Editing a nanobody against a LysM peptidoglycan-binding protein

This site posed a problem of mixed chemistry: a binder had to cover alanines and aromatic rings on short helices while also accommodating an arginine, a glutamate and polar loops. Covering nonpolar surface is generally favorable, but burying a charge or hydrogen-bonding group without a partner is costly. The target was a Bacillota protein annotated as Peptidoglycan-binding domain 1:Peptidoglycan-binding LysM, possibly only part of the full chain. Nothing was measured in a lab, so every structure and outcome here is a computed prediction.

Target sequence: MTCPKGTISYQIKPGDTFYSLARKFNTTAEAIASVNTGVNPNNLKPGDLICIPIRRSVVSCPPANRYVIKAGDTFSKLAGKYHLSTASLISLNPGVDPTNLRIGQMICLPVKRRRRSH

Starting nanobody: QVQLVESGGGSVQAGGSLRLSCAASGNTSSIKIMGWFRQGPGKEREGVASISRKYGILYYTDSVKGRFTISQDNAKNTIYLQMNSLKPEDTAMYFCAGVDSYTTEPLNPGDYAYWGRGTQVTVSS

Backbone model:
Amino acid sequence: MTCPKGTISYQIKPGDTFYSLARKFNTTAEAIASVNTGVNPNNLKPGDLICIPIRRSVVSCPPANRYVIKAGDTFSKLAGKYHLSTASLISLNPGVDPTNLRIGQMICLPVKRRRRSH
Amino acid sequence: QVQLVESGGGSVQAGGSLRLSCAASGNTSSIKIMGWFRQGPGKEREGVASISRKYGILYYTDSVKGRFTISQDNAKNTIYLQMNSLKPEDTAMYFCAGVDSYTTEPLNPGDYAYWGRGTQVTVSS
Repeated sequence: MTCPKGTISYQIKPGDTFYSLARKFNTTAEAIASVNTGVNPNNLKPGDLICIPIRRSVVSCPPANRYVIKAGDTFSKLAGKYHLSTASLISLNPGVDPTNLRIGQMICLPVKRRRRSH
Repeated sequence: QVQLVESGGGSVQAGGSLRLSCAASGNTSSIKIMGWFRQGPGKEREGVASISRKYGILYYTDSVKGRFTISQDNAKNTIYLQMNSLKPEDTAMYFCAGVDSYTTEPLNPGDYAYWGRGTQVTVSS
């Protein structure tokens, strides 16, 4: 009924699978299964509530730093664009496989604050 | 040091059934996900079905949903593919594959490290 700390409540929609939810929330299908022991992962019912584990980096990622993966993106290209190392991007996005990015996957990209000129 | 050996392929008429088996041997305790892939003549290898070994989480490509069932017997380090209502377009070399890490794209062949040699399935009209 109430989701534990480190998870959020999510209502199943038509077409959802633990794999599609894992991509959306930067976790694994197995992590979702581990916190929803009363749910059959192979027969999700739209309208049912489940708990989804969320990573601290995703929760703490400011909206301005949230980036949705587009076709052709790689961590190497994004790191270059934002003046980061690939290793820094990997550490900010635990559980995201940099060799297997999916379109629609959300990641955290640190963006330096713009200072106003005075 | 992981070996995957498929069996159970053959020829059947459309509407028929086959059951494939894939036995894993060697250092199999590290394998997290196993799956079935297929390659038809002149086509790229595509994912068919996968199973996450610890939680039994299944995933199927759309064209086989309701017709194919993946299952496992972890005591025998074996996965199965029950193929019902076979169609000529299911004709392909079927490969067993495995990987030591979790993935959010369990039907992407590029995510898999271990591969069997394949077993032929031929479905005639």

Numbering runs sequentially along each chain, not by an antibody scheme. At the start, the nanobody's CDR2 put S52 and Y55 against target E30, I57 among target Y19, A29, E30 and P41, and Y59 on target Y19, while the backbones of G56 and L58 hydrogen-bonded to target N42. In CDR3, Y102 lay against target T28 and E30, T104 against target A22 and R23, and P106 against target Y19, and E105 formed a salt bridge with target R23. Each mutant was built on the running best and compared with it. All edits were in the nanobody.

1. S52R in CDR2, with E105Y and D111E in CDR3, ranked far lower than the start. S52 had hydrogen-bonded to target E30, E105 had paired with target R23, and D111 had no stable contact. The mutant could not be placed reliably on the target. Losing the salt bridge or crowding a serine-sized space with arginine could explain that, but the edits were not separated. The start remained the running best.

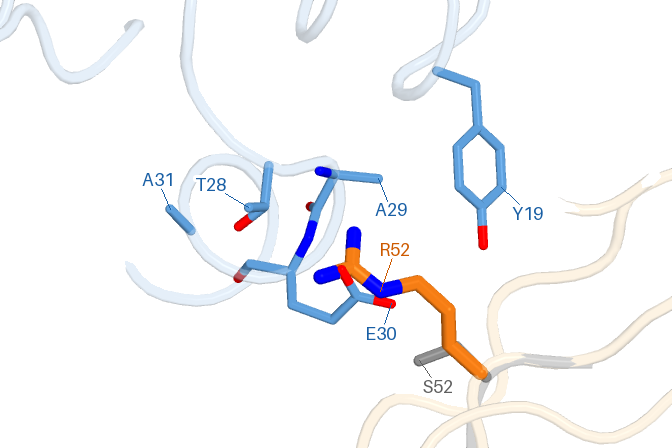
S52R overlaid on the earlier design's pose near target Y19, T28, A29 and E30, with the old side chain gray, the new one orange and target residues blue. In every panel, a dashed line is a polar contact in that particular model; some don't hold up in repeat predictions, and the text doesn't count them.

2. N108L in CDR3 was predicted to strengthen binding and became the running best. Neither the asparagine nor the leucine made a lasting contact with the target, so the contacts did not explain the gain. An effect on the shape of the loop was possible, but only a guess.

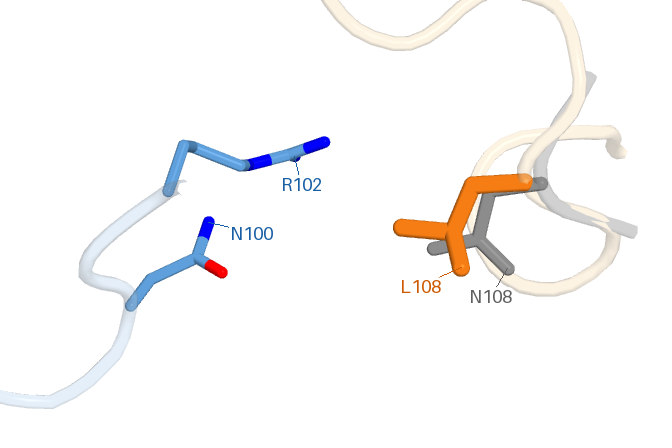
N108L, shown with target N100 and R102.

3. G56A and L58T in CDR2, with T104N in CDR3, ranked higher, and all three were carried forward. A56 and T58 kept the backbone hydrogen bonds to target N42, and the threonine added a further bond to that residue. N104 retained the contacts with target A22 and R23, including the backbone bond to R23, and also hydrogen-bonded to the backbone of target T27. Small polar side chains seemed to suit the exposed polar groups of these loops, though no single edit could be credited.

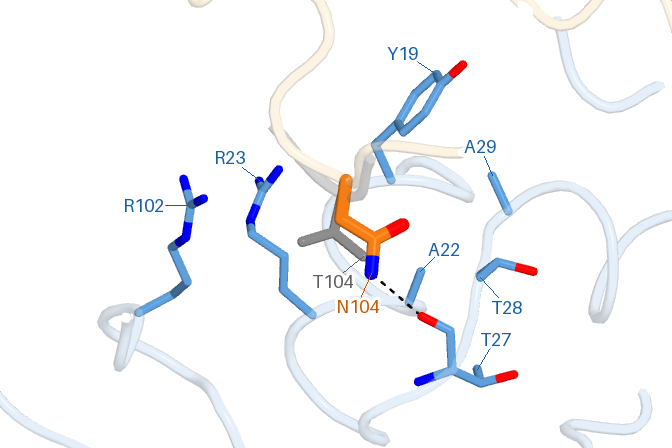
T104N, shown with target A22, R23, T27 and their neighbors.

4. Y102N in CDR3 also ranked higher and was kept. The tyrosine had rested against target T28 and E30. Asparagine preserved both contacts and added a hydrogen bond to E30. Because this edit came alone, the gain belonged to it, and a likely reason was that a short amide could donate a hydrogen bond to the glutamate where the long ring had only leaned on it.

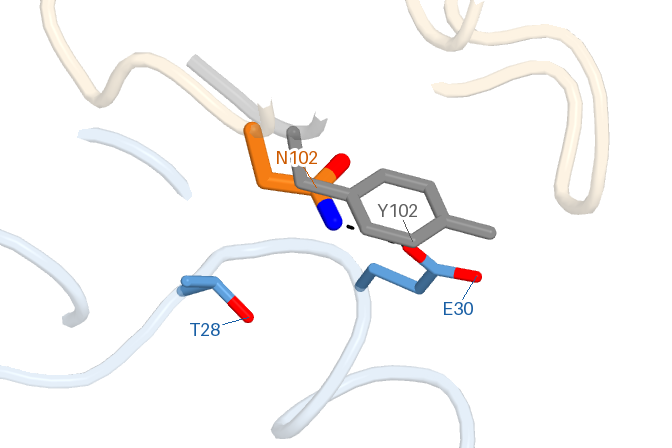
Y102N beside target T28 and E30.

5. D111Y in CDR3 was predicted to weaken binding and was dropped. Neither residue engaged the target consistently, so no lost contact accounted for the result. The aspartate may have mattered to the loop's conformation or the nanobody's charge.

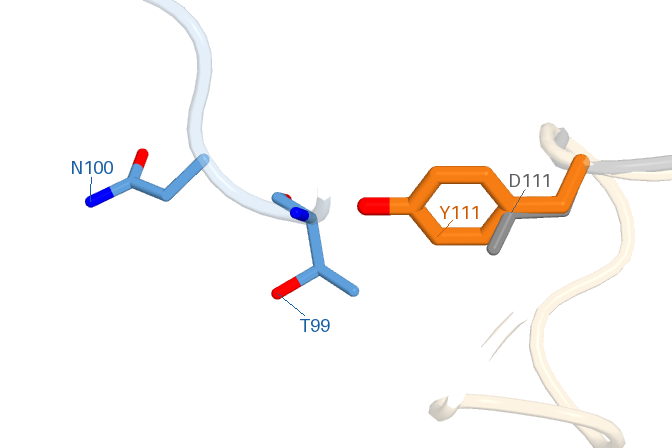
D111Y near target T99 and N100, with the old binder overlaid on the new pose.

6. T58E in CDR2 left the ranking about level, and the running best kept its threonine. Glutamate still lay against target N42 and held the backbone hydrogen bond, but lost the extra bond that threonine had made. This suggested that the extra bond was worth little, and that the backbone did most of the work at this position.

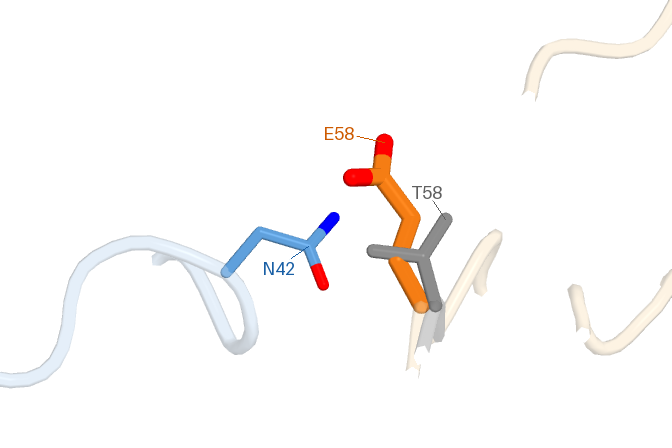
T58E beside target N42.

7. Y55M in CDR2 ranked lower and was not kept. The tyrosine had covered target E30, A33 and S34. Methionine gained a backbone hydrogen bond to E30 and still touched E30 and A33, but no longer reached S34. Nearby, the nanobody's S52 and I57 regained contacts with E30 that they had lost since the start, while N102 lost its hydrogen bond to it. New contacts thus did not guarantee a better design. A broad ring probably covered this helix face better than a flexible chain.

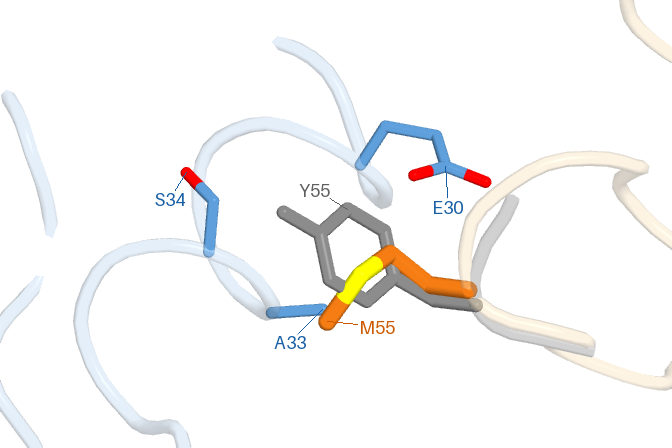
Y55M against target E30, A33 and S34.

8. With I57F and Y59L in CDR2 and N104D in CDR3, the ranking fell a long way, and the edits were discarded. No trustworthy pose emerged. I57 had fitted among target Y19, A29 and P41, where phenylalanine may have been too bulky, and Y59 had touched target Y19. Aspartate at 104 also lacked the side-chain donor that asparagine could offer to the backbone of target T27. Any of these could have contributed.

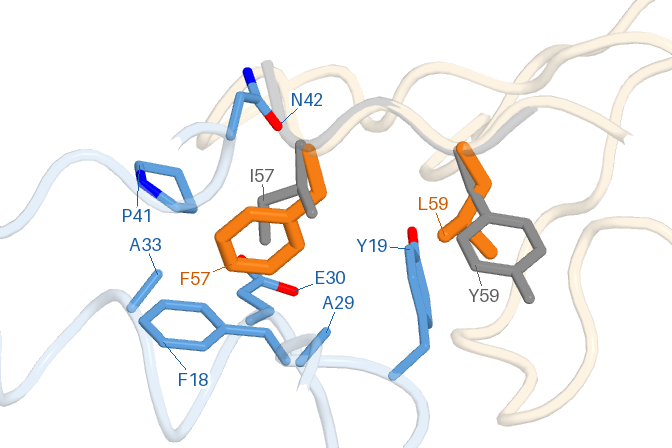
I57F and Y59L overlaid on the earlier design's pose, near target F18, Y19, A29 and P41.

9. D111W in CDR3 ranked below the running best and was rejected. Unlike the aspartate, tryptophan reached the target, touching P62, N65, L92 and C108 outside the main site. However, the pose moved, and the nanobody's N102 lost contact with target T28. Both aromatic replacements at 111 had now done worse, one with new contacts and one without, which hinted that the cost lay in giving up aspartate or adding bulk there.

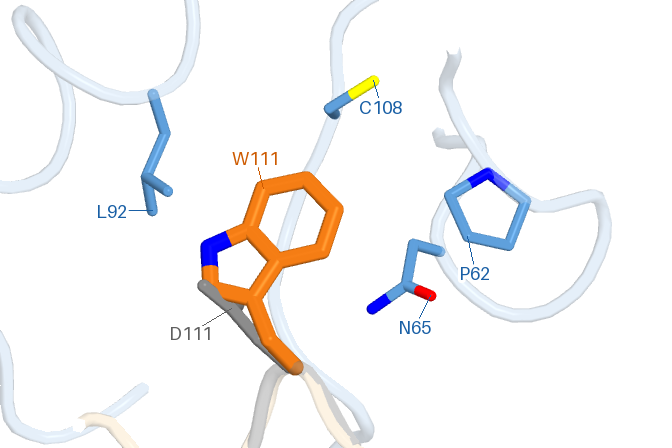
D111W with target P62, N65, L92 and C108, the old binder overlaid on the new pose.

10. I57Q and Y59H in CDR2, with N102H in CDR3, were predicted to weaken binding greatly and were not carried forward. The mutant had no dependable placement, so only the former contacts could be read. Glutamine put a polar group where isoleucine had met the largely nonpolar target Y19, A29 and P41. The histidines replaced one residue touching target Y19 and another hydrogen-bonded to target E30. The blame could not be divided.

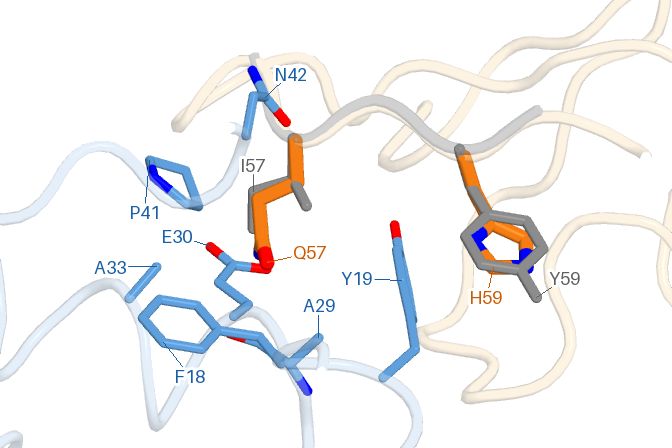
I57Q and Y59H, shown with target Y19, A29, E30 and P41.

11. I57E and T58V in CDR2, with L108F in CDR3, ranked far lower, leaving the running best unchanged. Again the binding arrangement was uncertain. Valine removed the hydroxyl beside target N42, though T58E had suggested that it was dispensable, and L108 had no regular target contact to lose. A plausible suspect was the charge at 57, on a nonpolar patch close to target E30, but that edit was not tested alone.

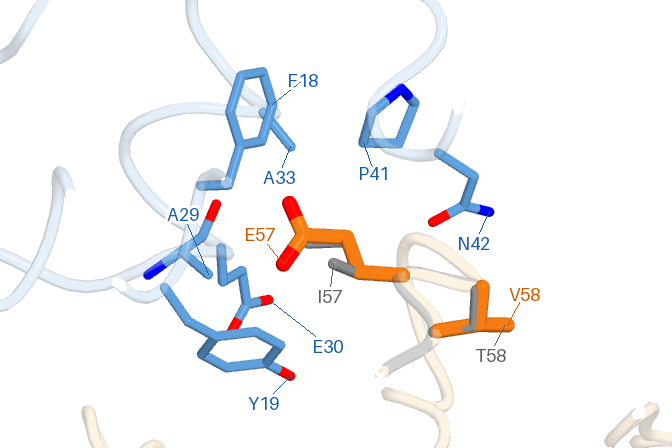
I57E and T58V overlaid on the earlier design's pose, near target Y19, A29, P41 and N42.

12. I33L in CDR1, A56T in CDR2 and N104W in CDR3 together ranked much lower and were set aside. Position 33 only grazed target Y19 before and after, and T56 kept the backbone bond to target N42. W104 retained the links to target A22, R23 and T27 and extended to target N26, L92 and P110. Yet the nanobody shifted, and its N102 no longer lay against target E30. The large ring may have won its contacts at the expense of the overall fit.

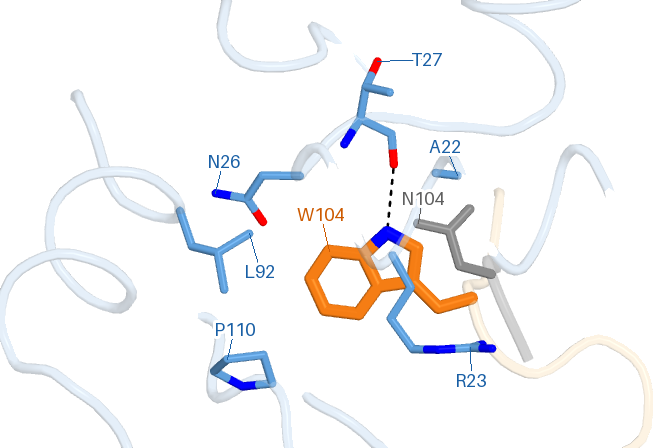
N104W with target A22, R23, N26, T27, L92 and P110, the old binder overlaid on the new pose.

13. S52E, A56Y and T58R, all in CDR2, were predicted to weaken binding sharply, and none was kept. In the running best, S52 only brushed target Y19, whereas E52 brought a negative charge close to target E30. Y56 and R58 maintained their backbone bonds to target N42, although arginine lost threonine's additional bond. Repulsion between the glutamates was the most visible explanation, but the added bulk at 56 and 58 could also have hurt.

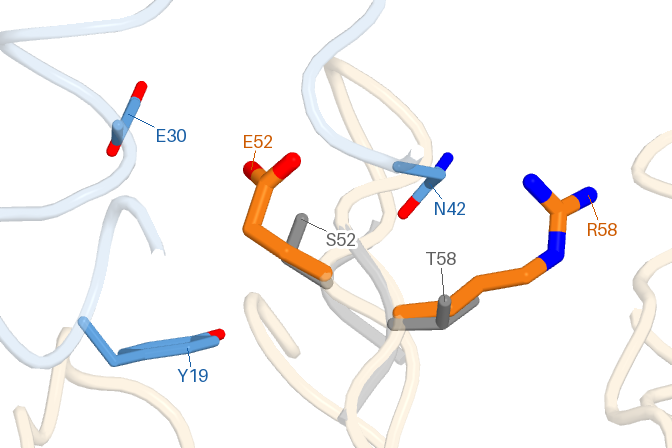
T58R and S52E, shown with target Y19, E30 and N42.

14. N102Y, N104L and P106T in CDR3 ranked far below the running best and were dropped. No credible pose was found. The edits removed the amides that had bonded to target E30 and T27, along with the proline that touched target Y19 and probably stiffened the loop. Tyrosine at 102 had already proved less favorable than asparagine, but earlier designs had bound with it in the predictions, so the other edits probably added to the loss.

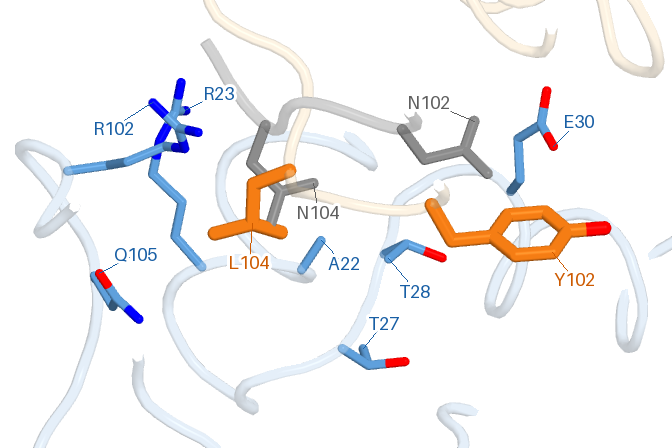
N104L and N102Y, shown with target A22, R23, T27, T28 and E30.

15. K54R, Y55F and Y59A in CDR2 ranked higher and became the running best. Lysine had hardly reached target E30, while arginine formed a salt bridge with it. F55 covered target E30, A33 and S34 as tyrosine had, so those contacts did not need the hydroxyl. A59 still touched target Y19 despite its small size. The salt bridge was an appealing explanation, but the gain could be assigned only to the set.

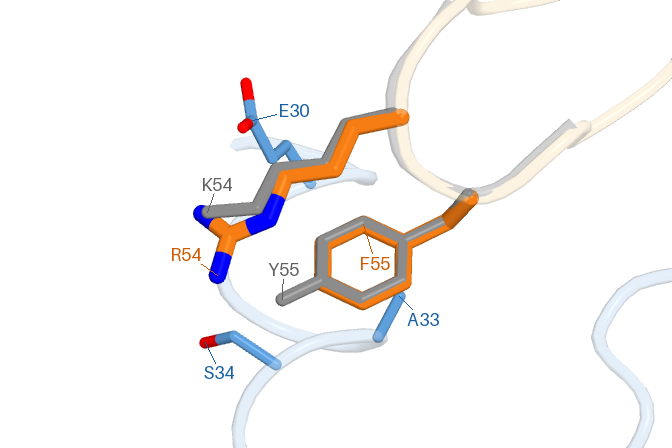
Y55F and K54R beside target E30, A33 and S34.

That last mutant was the best design overall. It carried K54R, Y55F, G56A, L58T, Y59A, Y102N, T104N and N108L, ranked far above the start, and had a confidently predicted interface.

Final nanobody: QVQLVESGGGSVQAGGSLRLSCAASGNTSSIKIMGWFRQGPGKEREGVASISRRFAITAYTDSVKGRFTISQDNAKNTIYLQMNSLKPEDTAMYFCAGVDSNTNEPLLPGDYAYWGRGTQVTVSS

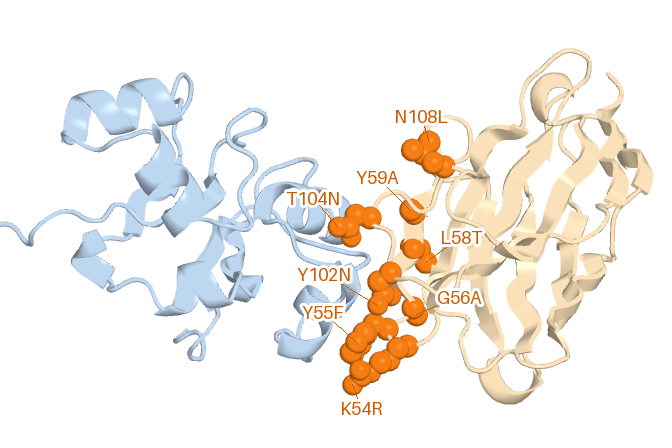
The final complex, with the target pale blue, the nanobody pale orange and the side chains that differ from the start as orange spheres.

The predictions favored surrounding target E30 with complementary nanobody groups: a short hydrogen-bond donor at 102, an aromatic ring at 55 extending over target A33 and S34, and, with less certainty, arginine at 54. They favored keeping isoleucine at 57, which finally touched target F18, Y19, A29 and P41, though it was only ever replaced alongside other edits. Target N42 was held largely by the backbone at 56 and 58, where alanine and threonine served well, and alanine sufficed at 59. Around target R23, the preferred design had asparagine at 104 reaching target T27, glutamate at 105 for the salt bridge, and proline at 106 against target Y19. Leucine at 108 helped for reasons the contacts did not reveal.

The predictions disfavored methionine at 55 and aromatic residues at 111. On the weaker evidence of combined edits, they also argued against large or charged residues at 52, polar or bulkier ones at 57, and acidic or hydrophobic ones at 104. Tryptophans that reached beyond the site came with shifted poses and lower rankings, so the predictions favored a close chemical match to the existing patch over a larger footprint.